Student: The target is an anti-sigma factor antagonist from a Phycisphaerae bacterium, with this sequence: MNLQDYENENGPVKRIEIDGEKATVTLSNDIDMDCSPDVRVALQVLIQRKIPVIHIDLREVPHMDSSGLATLIEALQRIKRYKGKLVLYGLQNRVKSVFEIAKLTDIFEIK

The starting design is a minibinder of 76 residues: SDEEELLEFIAEQIKKILKRYSKDPKDAEDFVKEVKENGASKEFLKKIIKKYLERFKDDEQAMFYLNVLEFFLSRL

Backbone model:
Amino acid sequence: MNLQDYENENGPVKRIEIDGEKATVTLSNDIDMDCSPDVRVALQVLIQRKIPVIHIDLREVPHMDSSGLATLIEALQRIKRYKGKLVLYGLQNRVKSVFEIAKLTDIFEIK
Amino acid sequence: SDEEELLEFIAEQIKKILKRYSKDPKDAEDFVKEVKENGASKEFLKKIIKKYLERFKDDEQAMFYLNVLEFFLSRL
């Protein structure tokens, strides 16, 4: 399976990099119901490989609705089943506010 | 309040889901009207989510999004 099949330079899954036991998924654009399925599929591929540490780079994501949140929560739940780790970083203020409203800051490791 | 903000966020997300997945545009319109008239209480939103979980049970994506809203409510 070629990871490039899940990448799109125009987003929402801009890049997937695997370096040893760590994968970094770079997202872009608003993550909403139009594109969150593409994010979900990309994460499912990494989870099926049981990648021990998955980082999600949100620096280029200006907004996220509950469909994006659902996708990340599902990934977290699945990753925890094989004792993996999910780390989110680069949250812009608007996305950070959505996480705070939804009470997710305690659930995710956010950097 | 923090609870009020979460309930308002959930109501807005329900509206979005209904607009996208319901074949009947009145579903979203009726929901918006009910929220306007009665407010977005936890018990009301739980009822609405359960109603649409049954109605959309054959639509995996709609079910996926509604279940996360049910999860957010359960944390209240």

Where do the two meet?

Tutor: The binder's first and fourth helices cover a hydrophobic patch formed by the target's Leu69, Ile73, Val98, Ile101, Ala102 and Leu104. Nearby, the target presents polar Ser66 and Ser67, and loops carrying Met33, Asp34 and Asp65. Every structure and every change in binding here is computed, and none is confirmed by measurement.

Student: Can you tell me whether Y65F together with F72L improves the binder's affinity?

Tutor: No, predicted affinity drops sharply. Both positions are on the binder's fourth helix. Tyr65 rests against the target's Met33 and Ser67 and hydrogen-bonds to Ser36, while Phe72 sits among the target's Leu69, Ile73, Ala102 and Leu104. One substitution removes a hydroxyl, and the other trades a ring for a smaller, branched side chain. The variant has no reliable bound structure, and the two effects cannot be separated. The starting design remains the current lead.

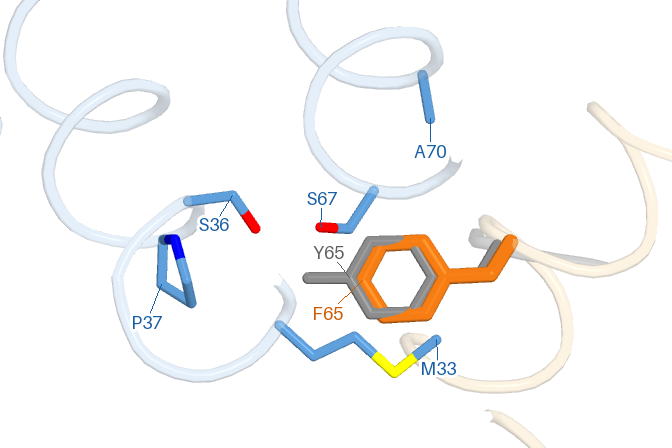
Y65F is shown near the target's Met33, Ser36 and Ser67, with the old side chain gray, the new one orange and target residues blue. The close-ups each come from a single predicted structure, whose polar contacts are dashed; the discussion ignores those that don't recur across predictions.

Student: Would Y65V make the binder better?

Tutor: Probably not; predicted binding looks unchanged. Valine gives up the tyrosine's contact with the target's Met33 and its hydrogen bond to Ser36, and lies against Ser66 and Ser67. That suggests neither the ring nor the hydroxyl is essential here. The current lead keeps Tyr65.

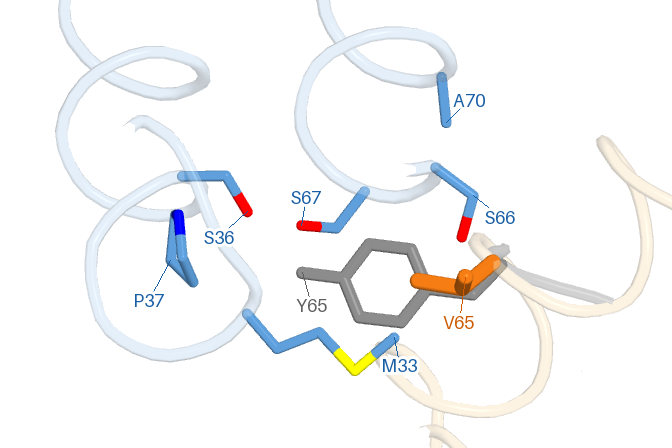
Y65V is shown with the target's Met33, Ser36, Ser66 and Ser67.

Student: Is the F72Y variant a stronger binder?

Tutor: No, it is predicted to be far weaker, and it is set aside. The binder's Phe72 is surrounded by the target's nonpolar Leu69, Ile73, Ala102 and Leu104. Tyrosine adds a hydroxyl that needs both room and a hydrogen-bonding partner, and this patch may offer neither. That is an inference, since the variant cannot be placed on the target with confidence.

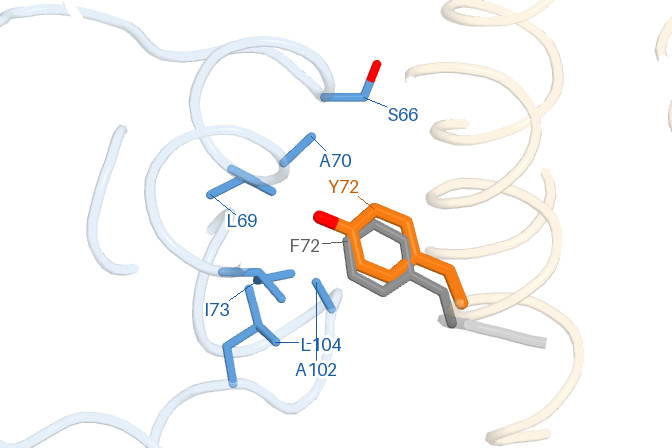
F72Y is shown among the target's Leu69, Ile73, Ala102 and Leu104.

Student: Is the variant with E5M and Q13L an improvement or a regression over the current lead?

Tutor: A large regression in predicted binding, so neither substitution is kept. On the binder's first helix, Glu5 only grazes the target's Ile101, but Gln13 fits against the target's Ser66 and hydrogen-bonds to both its backbone and its side chain. A leucine side chain cannot make those bonds. Their loss is a plausible cause, though there is no trustworthy structure to inspect and the methionine may contribute.

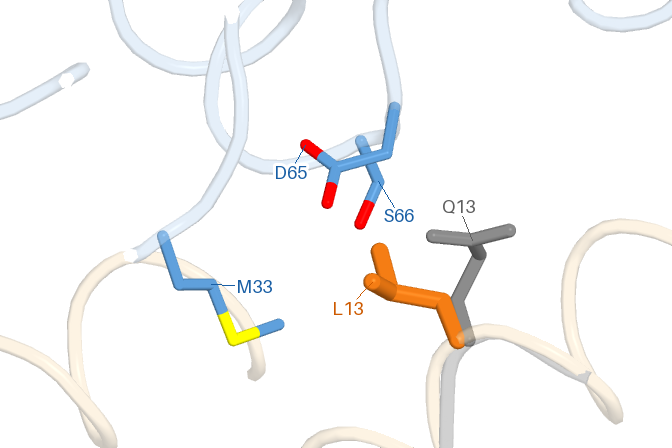
Q13L is shown near the target's Met33, Asp65 and Ser66, with the variant laid onto the earlier design's pose.

Student: Is binding preserved, improved or reduced following Q13E?

Tutor: Improved, according to the prediction. Glutamate has nearly the shape of glutamine, and the binder's Glu13 keeps the packing and the hydrogen bonds with the target's Ser66. A charged carboxylate may accept those bonds more strongly than an amide does. It also sits near the target's negatively charged Asp65, but any repulsion appears to be outweighed. This variant becomes the current lead.

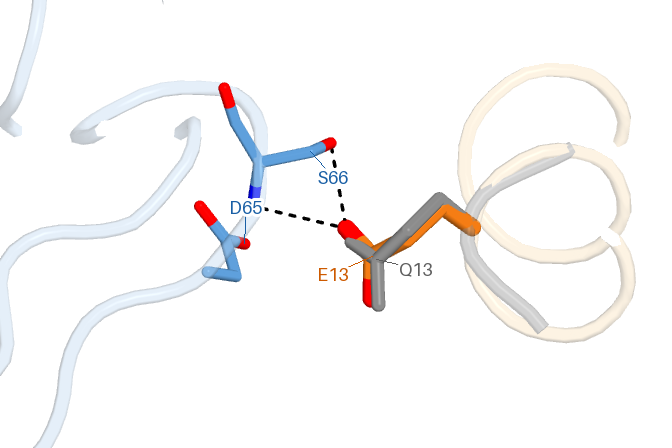
Q13E is shown beside the target's Asp65 and Ser66.

Student: What does F9S do to the interaction with the target?

Tutor: It is predicted to loosen it greatly. Phe9, on the binder's first helix, lies against the target's Ser66, Leu69, Val98 and Ile101. Serine is small and polar, so it probably leaves much of that hydrophobic surface uncovered. No dependable bound arrangement emerges, and Phe9 stays.

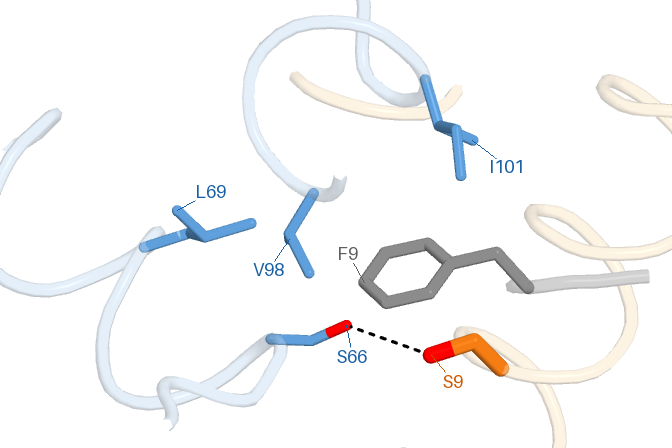
F9S is shown with the target's Ser66, Leu69, Val98 and Ile101.

Student: Does E5A improve affinity for the target?

Tutor: No, predicted affinity is steady. The binder's Glu5 hardly reaches the target's Ile101, whereas alanine settles against it. A methyl group suits a nonpolar neighbor, but the contact seems too small to matter. The current lead keeps Glu5.

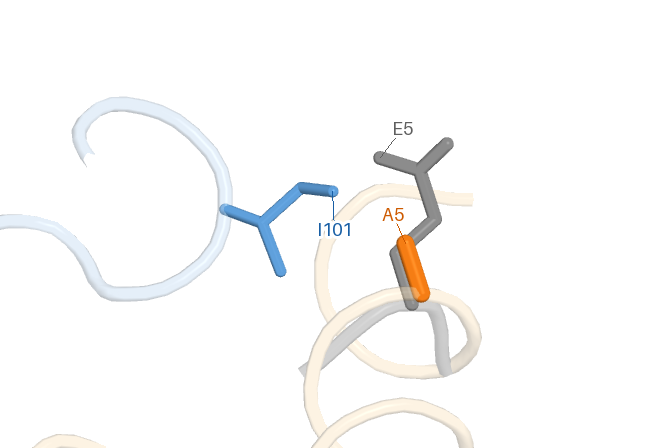
E5A is shown next to the target's Ile101.

Student: Would R20H combined with Y65V make the binder better?

Tutor: Probably, yes; predicted binding improves. On the binder's first helix, Arg20 touches the target's Met33 and Asp34 and forms a salt bridge with the latter. His20 touches both without the salt bridge, and Val65 again lies against the target's Ser66 and Ser67. Around them, the binder's Lys16 and Tyr21 now reach the target's Met33, and its Gln61 meets the target's Pro37. Meanwhile, the binder's Leu6 and Phe9 lose contact with the target's Lys103 and Ser66, respectively.

The two smaller side chains may let their neighbors close in around Met33. Y65V alone is neutral in the starting design, which hints at a role for histidine, but the pair may act together. Both join Q13E in the current lead.

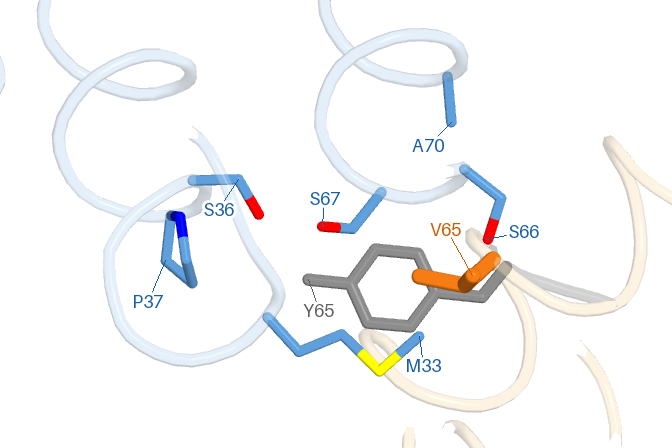
Y65V is shown with the target's Met33, Pro37, Ser66 and Ser67.

Student: Is the F72M variant a stronger binder?

Tutor: No, it is expected to be weaker. Methionine still reaches the target's Leu69 and Ala102, but loses the ring's contacts with Ile73 and Leu104. The binder's Leu6 also parts from the target's Ile101, and its Val68 from the target's Ser66. Being hydrophobic is apparently not enough here, as a slender, flexible chain covers the patch less fully than a broad ring. Phe72 stays.

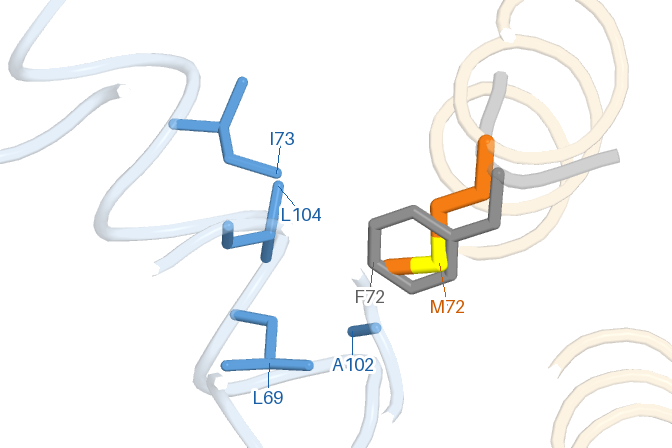
F72M is shown among the target's Leu69, Ile73, Ala102 and Leu104.

Student: In terms of binding, is I17V an improvement or a regression?

Tutor: Neither; it is predicted to perform on par with the current lead. Valine is one carbon smaller, yet at this first-helix position it touches the target's Met33, as isoleucine does. The binder's Glu5 gains contact with the target's Ile101, and the binder's own Leu69 replaces its Val68 against the target's Ser66. Either branched side chain seems adequate, and Ile17 is retained.

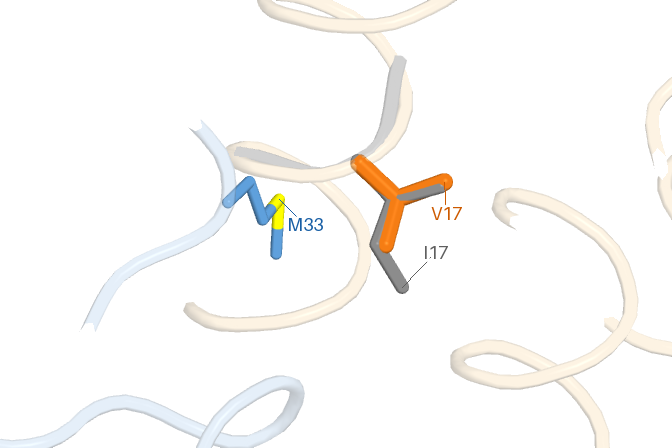
I17V is shown beside the target's Met33.

Student: Is binding preserved, improved or reduced when I17V comes with F64H?

Tutor: Preserved, in the prediction. Phe64, on the binder's fourth helix, lies across the target's Arg40, Ala70, Thr71 and Glu74. Histidine loses Thr71, keeps the others and adds a hydrogen bond to the backbone of Ala70. A polar ring plausibly suits this partly charged surface. The binder's Val17 still touches the target's Met33, while its Glu5 again gains the target's Ile101 and its Val68 loses the target's Ser66. Neither substitution is carried forward.

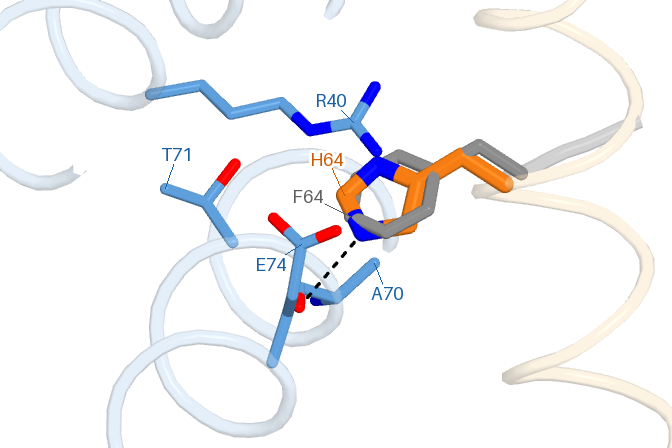
F64H is shown with the target's Arg40, Ala70, Thr71 and Glu74.

Student: Say what D2S does to the interaction.

Tutor: Nothing notable; the modelled interaction holds. Asp2, at the beginning of the binder's first helix, forms a salt bridge with the target's Lys103 in the starting design but only brushes it in the current lead. Serine hydrogen-bonds to that lysine, perhaps gaining little because water competes for such bonds. Asp2 stays.

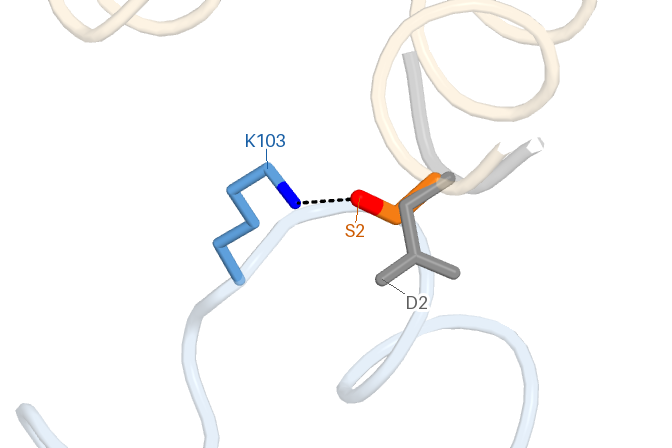
D2S is shown near the target's Lys103.

Student: Can you tell me whether H20E improves affinity?

Tutor: No, predicted affinity falls steeply. The binder's His20 rests against the target's Met33 and Asp34. Glutamate loses that packing and brings a negative charge close to Asp34. The binder's Lys16 and Tyr21 also let go of the target's Met33, and its Gln61 leaves the target's Pro37. Repulsion probably pushes this part of the interface open. The binder's Glu13 also faces an aspartate, but it has hydrogen bonds that may compensate. His20 is kept.

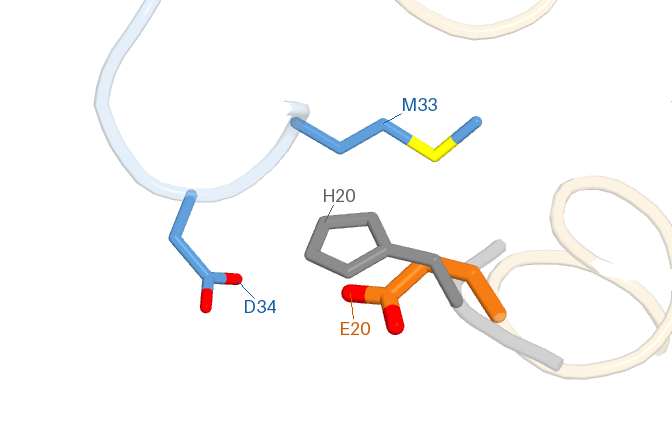
H20E is shown beside the target's Met33 and Asp34.

Student: Would E70Q make the binder better?

Tutor: Probably not; computed binding looks unchanged. Although the binder's Glu70 is on the fourth helix, neither it nor glutamine makes lasting contact with the target, which may be why removing the charge matters so little. The current lead is unchanged.

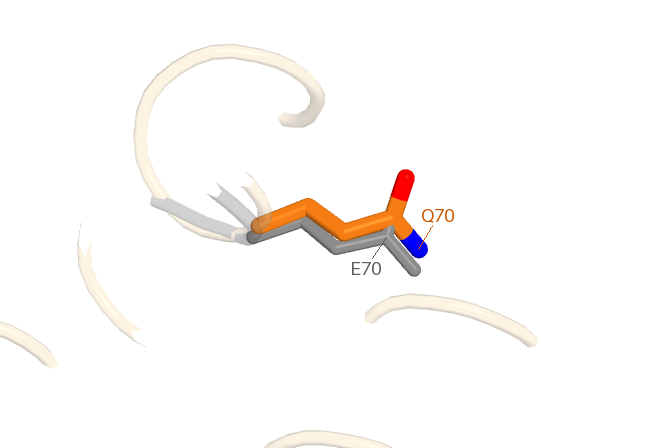
E70Q is shown with no target residue close enough to be drawn.

Student: Is the D59N variant a stronger binder?

Tutor: No, it is predicted to bind about as well. Asp59 sits in a binder loop and has no consistent partner on the target. Asparagine, similar in size but neutral, finds none either, so the substitution is not taken up.

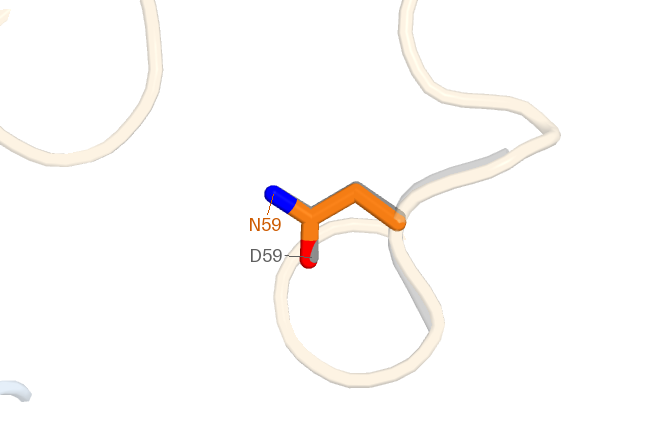
D59N is shown without target residues, as none lies near enough.

Student: Is K15R together with H20R an improvement or a regression over the current lead?

Tutor: A regression in predicted binding. Position 15, on the binder's first helix, makes no stable target contact as lysine or arginine. The binder's Arg20 touches the target's Met33 and Asp34 and restores the salt bridge. However, the binder's Lys16 and Tyr21 lose Met33, and its Gln61 loses the target's Pro37. The longer arginine may obstruct packing that is worth more than the salt bridge, although an effect of K15R cannot be excluded. Neither is kept.

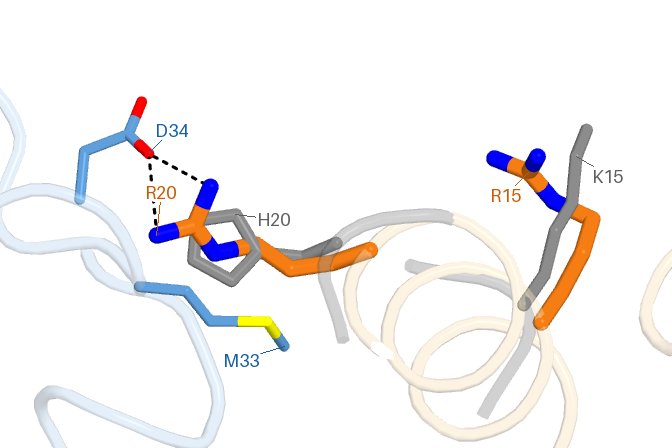
H20R and K15R are shown with the target's Met33 and Asp34.

Student: Which design is best overall?

Tutor: The one carrying Q13E, R20H and Y65V, which has a confidently modelled interface and is predicted to bind better than the start. Its sequence is: SDEEELLEFIAEEIKKILKHYSKDPKDAEDFVKEVKENGASKEFLKKIIKKYLERFKDDEQAMFVLNVLEFFLSRL

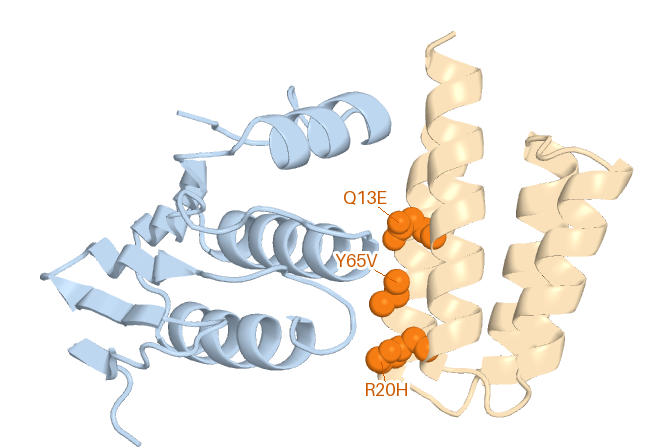
The whole final complex is shown with the target pale blue, the binder pale orange and the side chains that differ from the start as orange spheres.

Student: What does this target want from a binder?

Tutor: The predictions favor phenylalanine at binder positions 9 and 72, covering the hydrophobic patch around the target's Leu69. They favor glutamate at binder position 13, hydrogen-bonding to the target's Ser66. They also favor the binder's His20 paired with Val65, a combination that comes with fuller packing around the target's Met33 and Pro37.

There is more freedom elsewhere on the binder. Position 17 accepts isoleucine or valine, position 64 accepts histidine at least alongside Val17, and the single substitutions at 2, 5, 59 and 70 make little difference.

The predictions argue against a small polar residue at binder position 9, an added hydroxyl or a flexible chain at 72, and a negative charge at 20. More tentatively, because the evidence comes from paired substitutions, they discourage giving up the hydrogen bonds at 13 or trading the surrounding packing for a salt bridge at 20.